# Minibinder variants against a Streptomyces Barstar family protein

The exposed edge of a β-sheet poses a double chemical problem: its backbone needs hydrogen-bond partners, while the side chains on either face need neighbours of suitable shape and polarity. A 68-residue minibinder faced such a site on a Barstar family protein from Streptomyces. All structures and binding effects described here were computed, not measured.

Target sequence: MRDSDGVFTQFYEALRLPDYFGWNWPALRDCLRDLHWIDAKHFLLTIDDADAVLSESPEEREILFRALNDAAKHWAAQPDLPGQEKASFHAVLLCPPDVEEELRRELRA

Starting binder: MKKPKFIELDLKELKEMLKNEKKLKEVFKDVSEKNFKEFDKKLREIAKELEEKGYGDSKVLIIRLFPN

This is the structural model for those sequences.
């Protein structure tokens, strides 16, 4: 996931993104807010070495982290309807201890 | 570039995995103990919420992505 094509490939394979996936950031954002093609209601996504993801493209790295946060907020904001299970989405970013505080600071900005 | 790894579980399977971390640790064997404990804590929180809300048949998808 050092560049956007690597990111889209990882998500395409992991989430079995539909054939109409457009291979761009808006398309990924929309897919993370939809997920209807997967027979699951609760998603826990982990990204290893998250300090290295898109390290050569800081603007796209920010876009990715916002897309993950937006998805989590989107699903959390859905109403609790009677007889309907509310879906959830969580992203966990994993990194070596020596860069953990900087990553946490980046995510809070 | 490594392929993503994933596990699909219902609540019963998730609780069994949390009792016996063998399958979960195999998927996450390269993760530091601190990072694994944080992940395990989040997973237990999800399981507790599903049990309290009566969503025992609901499916949970755990996905591990690799930046390289």
């Amino acid at each position: 996931m050092r560049d956007s094509d690597g990111v889209f490939t990882q998500f395409y394979e992991a989430l079995r993104l539909p054939d109409y996936f457009g291979w761009n950031w808006p398309a990924l954002r929309d897919c993370l807010r939809d997920l209807h093609w997967i027979d699951a209601k609760h998603f826990l996504l982990t990204i290893d070495d998250a300090d290295a993801v898109l390290s050569e493209s800081p603007e796209e790295r920010e876009i990715l982290f916002r897309a993950l946060n937006d998805a989590a907020k989107h699903w959390a904001a859905q109403p609790d309807l009677p007889g309907q299970e509310k879906a959830s989405f969580h992203a966990v970013l994993l990194c070596p201890p020596d860069v953990e505080e900087e990553l946490r600071r980046e995510l809070r900005a | 570039m490594k392929k993503p790894k994933f596990i699909e579980l219902d609540l019963k399977e998730l609780k069994e995995m949390l009792k016996n971390e063998k399958k979960l640790k195999e998927v996450f064997k390269d993760v530091s103990e601190k990072n694994f404990k944080e992940f395990d804590k989040k997973l237990r929180e999800i399981a507790k919420e599903l049990e309290e809300k009566g969503y025992g048949d609901s499916k949970v998808l755990i996905i591990r992505l690799f930046p390289n």

In the starting model, the binder's second strand paired with the target's strand around H42 to I47, while its third helix lay against target L44, T46, H90 and L94. Each step mutated the template, meaning the best design up to that point.

## 1. L65K

L65K made the binder much less likely to bind, by the model. On the binder's second strand, leucine had nestled against target M1, Q10, F11, L45 and I47. With lysine, no reliable complex emerged, probably because these largely nonpolar surroundings could not compensate a buried charge.

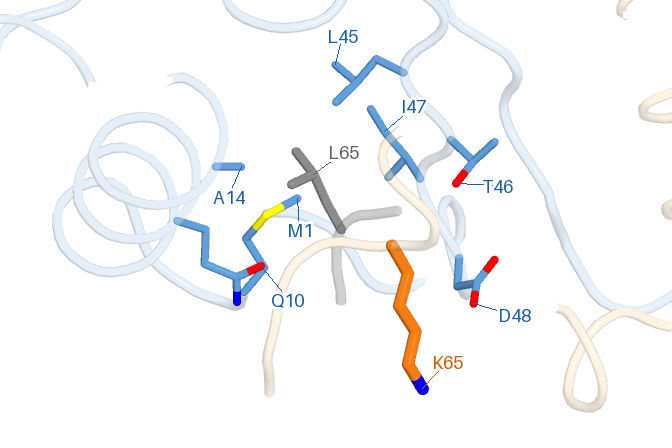
L65K near target Q10, L45 and I47, with the old side chain gray, the new one orange and target residues blue. The close-ups each come from a single predicted structure, whose polar contacts are dashed; the text goes by what most predictions agree on, which may be fewer bonds.

## 2. K2I and L61K

Predicted binding was weaker with K2I and L61K. Binder loop position 2 lost its backbone hydrogen bond to target Q10. Lysine 61 preserved the strand pairing but brought a charge beside nonpolar target I38, A40 and F43. Either change could have been responsible.

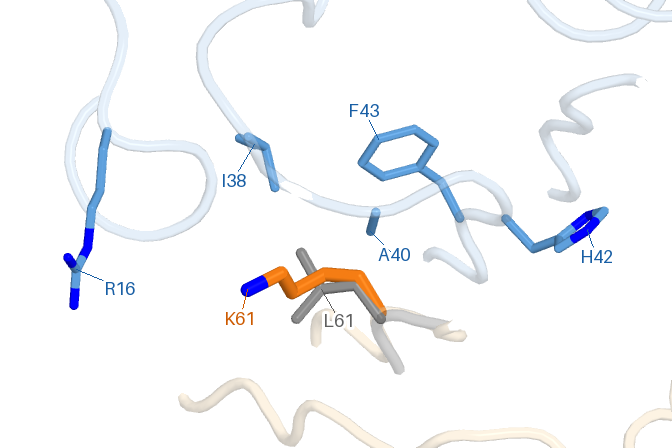
L61K beside target I38, A40 and F43.

## 3. K42I

K42I strengthened predicted binding and entered the template. Both side chains reached from the third helix to target L44 and H90, but isoleucine plausibly covered this patch without the cost of drawing a charge out of water. Nearby, binder F39 gained contacts with target V92 and L94, although binder E38 lost its salt bridge to target R104.

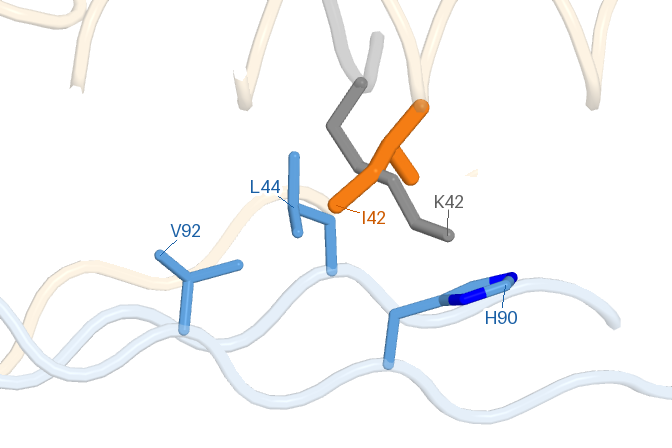
K42I with target L44, H90 and V92.

## 4. Y55E and L65V

With Y55E and L65V, predicted binding was much weaker. The binder's loop tyrosine had rested against target E85, and its leucine against target Q10, F11, L45 and I47. The variant could not be placed with confidence. Repulsion between glutamates and the shorter reach of valine were both possible causes.

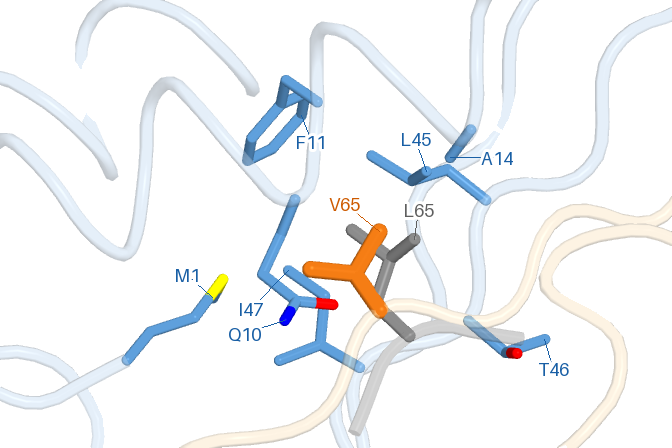
L65V among target F11, L45 and I47.

## 5. L65A

L65A left the design far less likely to bind, by the model. Alanine kept the backbone pairing with target T46 but lost that with D48, along with all of leucine's packing. Since no charge was introduced, this pocket appeared to need nonpolar bulk.

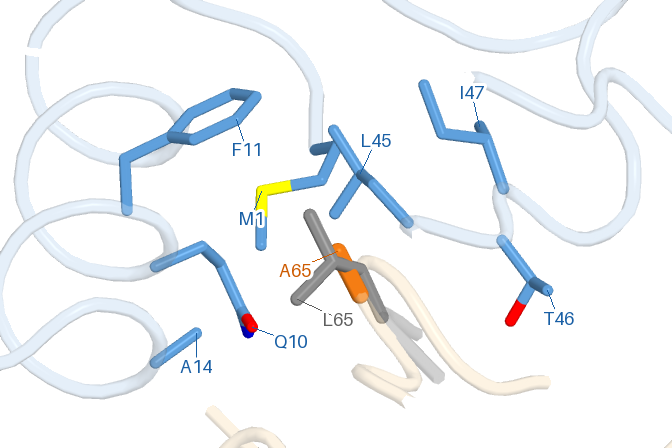
L65A with target F11, L45, T46 and I47.

## 6. K53R and R64K

Together, K53R and R64K sharply weakened predicted binding. Binder helix position 53 kept its salt bridge to target D80, whereas strand position 64 lost its bridge to target D48 and only grazed T46. Binder I42 also left target L44. Conserving charge did not conserve the contacts, though neither mutation was tested alone.

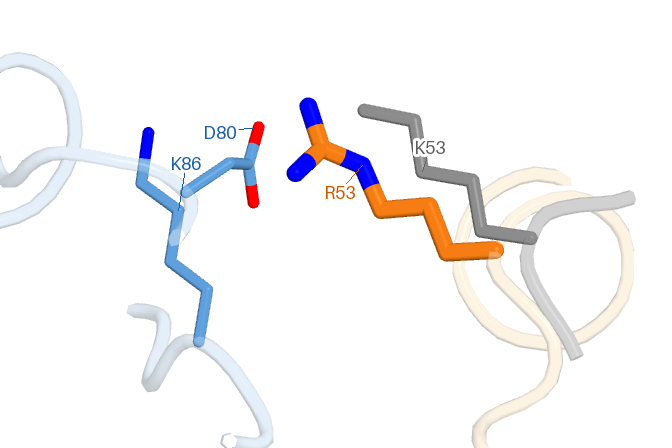
K53R near target D80 and K86, with the old binder overlaid on the new pose.

## 7. I42Y

I42Y gave much weaker predicted binding. Tyrosine retained the contacts with target L44 and H90, reached V92 and hydrogen-bonded to H90. However, binder E38 and F39 lost contact with target V92 and L94, respectively, so the large ring may have disturbed the seating of the helix.

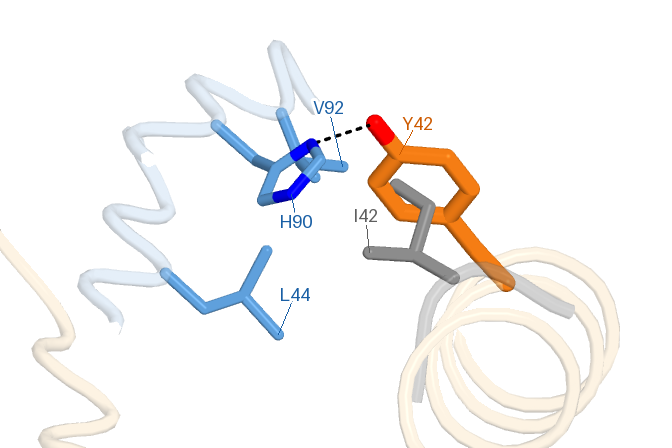
I42Y against target L44, H90 and V92.

## 8. L61F

By the model, the L61F variant was much less likely to bind. Leucine had touched target F43, and phenylalanine added L15, R16 and I38 while preserving the strand pairing. These contacts did not explain the decline, though the rigid ring may have been a strained fit.

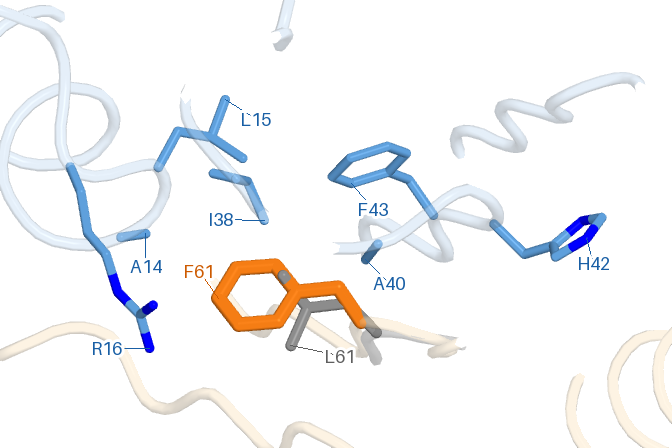
L61F amid target L15, R16, I38 and F43.

## 9. M1Y and P4Y

Predicted binding fell steeply with M1Y and P4Y. In the binder's N-terminal loop, methionine had touched target Q10, and proline had lain against Q10, E13 and A14 of the target helix. Neither tyrosine held a lasting contact, and binder K2 lost its hydrogen bond to target Q10, suggesting that the loop had come loose.

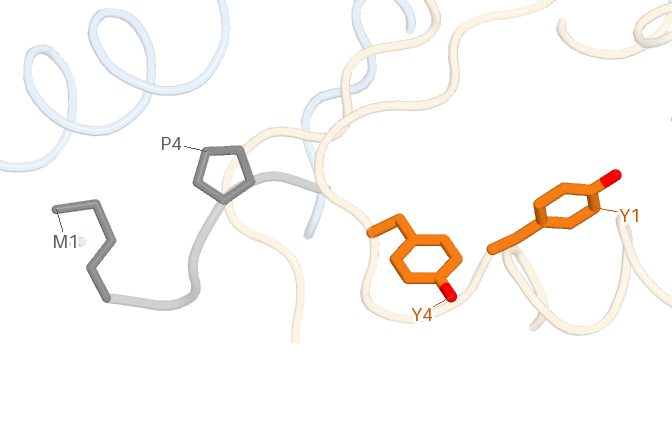
P4Y and M1Y, with the old binder overlaid on the new pose and no target residue near enough to draw.

## 10. F39L and L65K

Combining F39L with L65K made predicted binding far weaker. The phenylalanine on the binder's third helix had covered target T46, V92 and L94, while the leucine had occupied the pocket by target F11. No dependable pose resulted. L65K alone had done the same in step 1, so this said little about F39L.

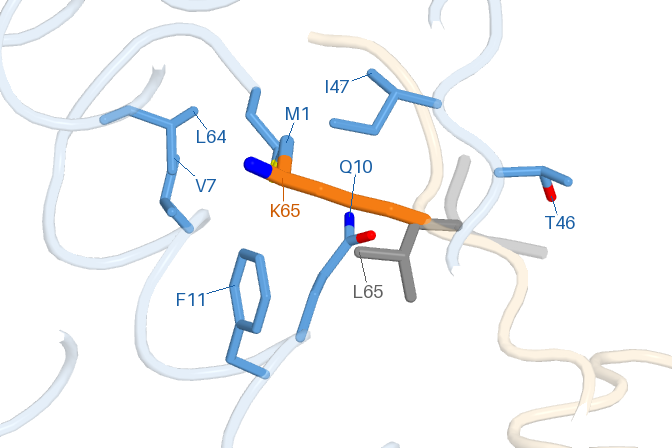
L65K near target Q10, F11 and I47.

## 11. I63K

The I63K design was much less likely to bind, according to the model. From the middle of the pairing strand, isoleucine had packed against target L15 and L45. With lysine the binder's placement became uncertain, presumably because two leucines offered its charge no partner.

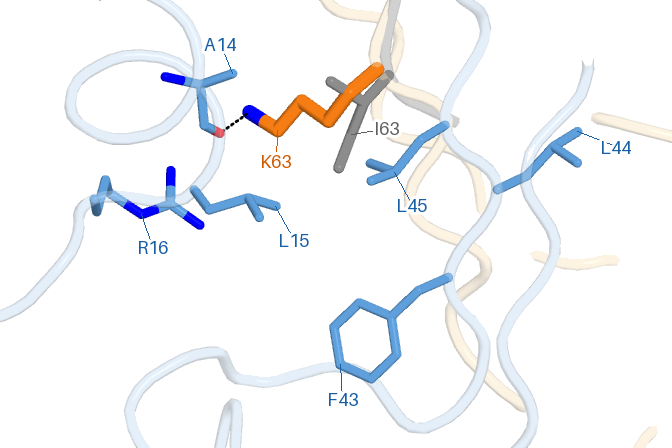
I63K beside target L15 and L45.

## 12. F39L

On its own, F39L made predicted binding much stronger, and it joined K42I in the template. Where phenylalanine had met target T46, V92 and L94, leucine met L44 and V92. The smaller, more flexible side chain may have let the helix settle better on the sheet. In step 10, L65K had evidently masked this benefit.

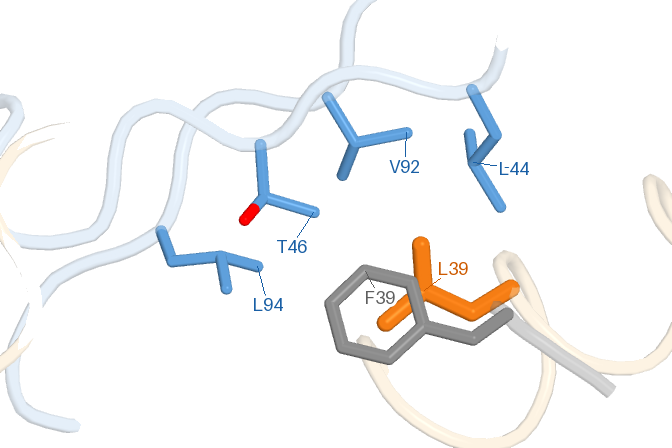
F39L over target L44, T46, V92 and L94.

## 13. M1N and F6I

M1N and F6I made the design more likely to bind, by the model, and both were carried forward. Asparagine gave up methionine's contacts with target M1 and Q10. On the binder's first strand, isoleucine reached target A14, whereas phenylalanine had lacked a steady partner. That nonpolar contact may have helped, but the two effects were not separated.

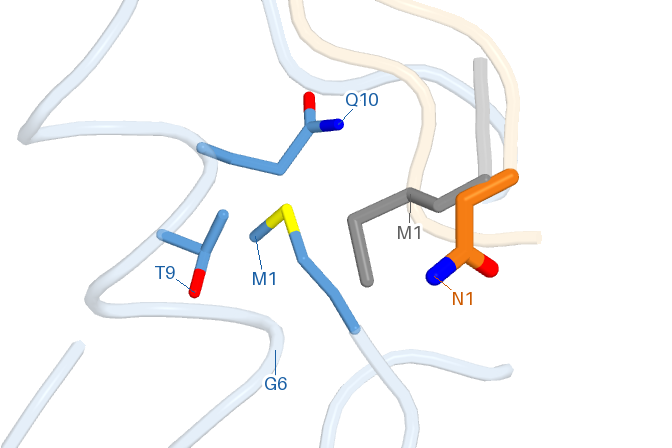
M1N near target M1, T9 and Q10.

## 14. I63L

I63L left predicted binding about the same, so the template kept isoleucine. Leucine preserved the backbone hydrogen bonds and the packing against target L15 and L45, and added A14. Either branched hydrocarbon seemed to suit this position.

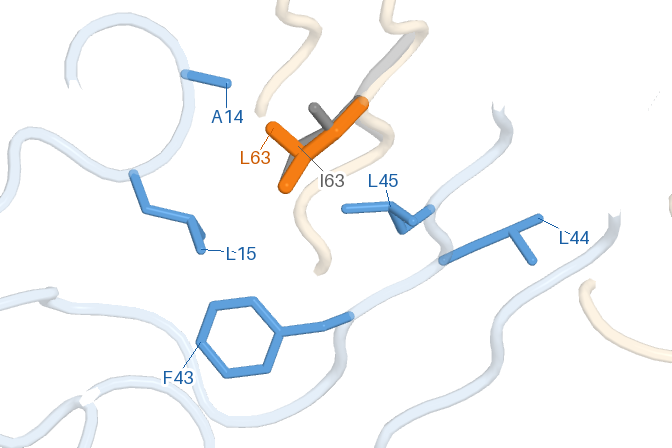
I63L with target A14, L15 and L45.

## 15. I62V and R64N

With I62V and R64N, the binder was about as likely to bind, by the model, and neither was retained. Binder position 62 only brushed target L44 in both forms. Asparagine replaced the salt bridge to target D48 with hydrogen bonds to T46 and D48, perhaps a roughly even exchange.

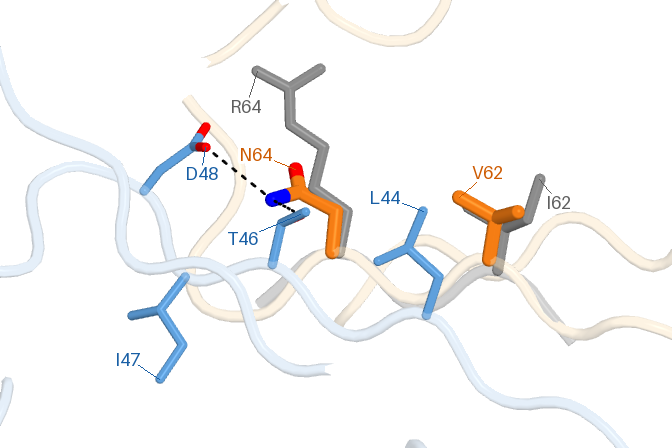
R64N and I62V alongside target L44, T46 and D48.

## 16. I42L and F66Y

The pair I42L and F66Y weakened predicted binding. Leucine kept the contact with target H90 but lost L44, while the loop tyrosine reproduced phenylalanine's contacts with target Q10 and D48. This hinted that branching mattered at binder position 42, without excluding an effect of the added hydroxyl.

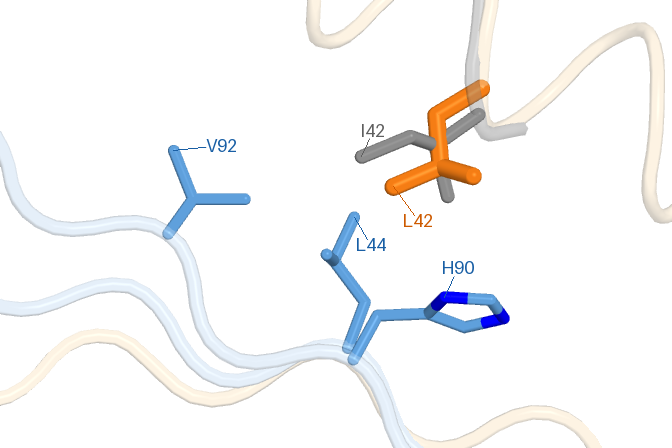
I42L beside target L44, H90 and V92.

## 17. L61H and N68Y

A design carrying L61H and N68Y was less likely to bind, by the model. Histidine maintained the strand pairing but set a polar ring against target A40 and F43. At the binder's C-terminus, tyrosine lost asparagine's hydrogen bond to target R2 and made only glancing contacts. Both changes may have carried a cost.

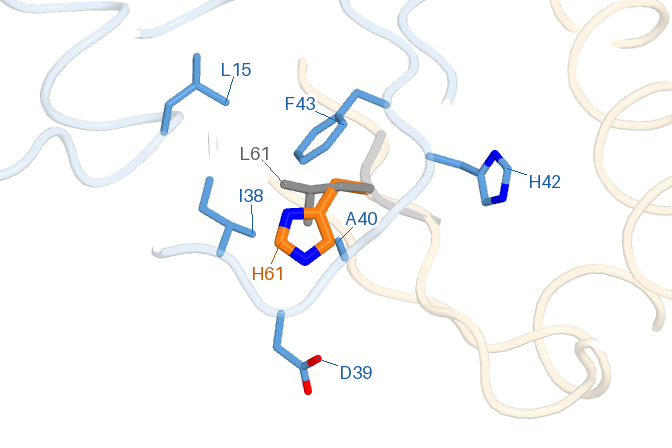
L61H near target A40, H42 and F43.

## 18. I46Y

Predicted binding was weaker after I46Y. This position on the binder's third helix traded contact with target H42 for packing against H90 and a hydrogen bond to S88. Binder V31 also parted from target L94, so accommodating the ring may have shifted the binder.

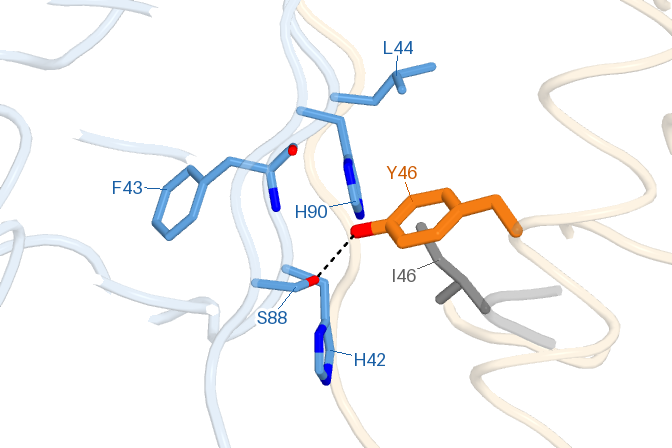
I46Y with target H42, S88 and H90.

## 19. L65K

Applied to the updated template, L65K made predicted binding much weaker. This time a pose was obtained, in which lysine touched only target D48, having lost leucine's pocket contacts and backbone pairing. Binder F66 moved against target M1, Q10 and F11, apparently without making up the loss.

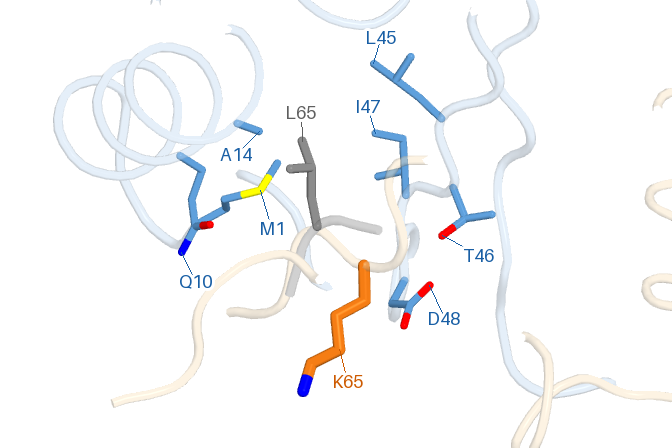
L65K with target L45, I47 and D48.

## The resulting design

The best design came from step 13 and carried M1N, F6I, F39L and K42I. Its predicted binding was much stronger than that of the starting binder, and its interface was modelled with confidence.

Final binder: NKKPKIIELDLKELKEMLKNEKKLKEVFKDVSEKNFKELDKILREIAKELEEKGYGDSKVLIIRLFPN

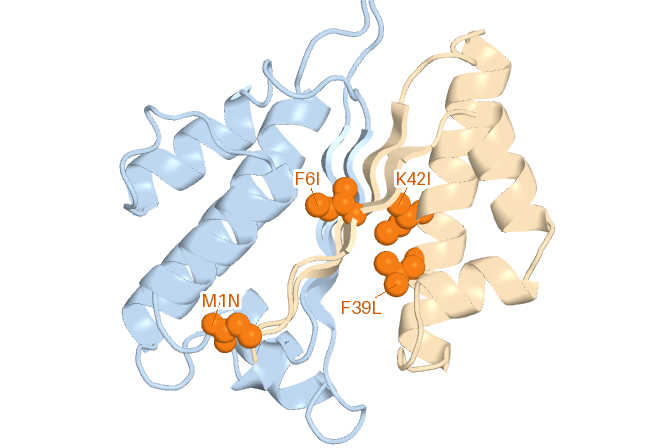
The whole final complex, with the target pale blue, the binder pale orange and the side chains changed by M1N, F6I, F39L and K42I as orange spheres.

## What this target wants from a binder

The predictions favored a strand paired with the target's sheet edge and carrying medium-sized aliphatic side chains: leucine at binder position 61, isoleucine or leucine at 63, and leucine at 65, against target F11, L45 and I47. At binder position 64, arginine or asparagine could partner target D48. On the third helix, the model preferred L39, I42 and I46 over the target surface formed by H42, L44, H90 and V92. The best design also set binder P4 and I6 against the target helix at A14, though neither was tested in isolation.

The predictions argued against lysine at the nonpolar strand positions, a shortened side chain at binder position 65, and aromatic rings at 39, 42, 46 or 61. Compact nonpolar side chains fared better at those four positions, even where a ring reached more of the target.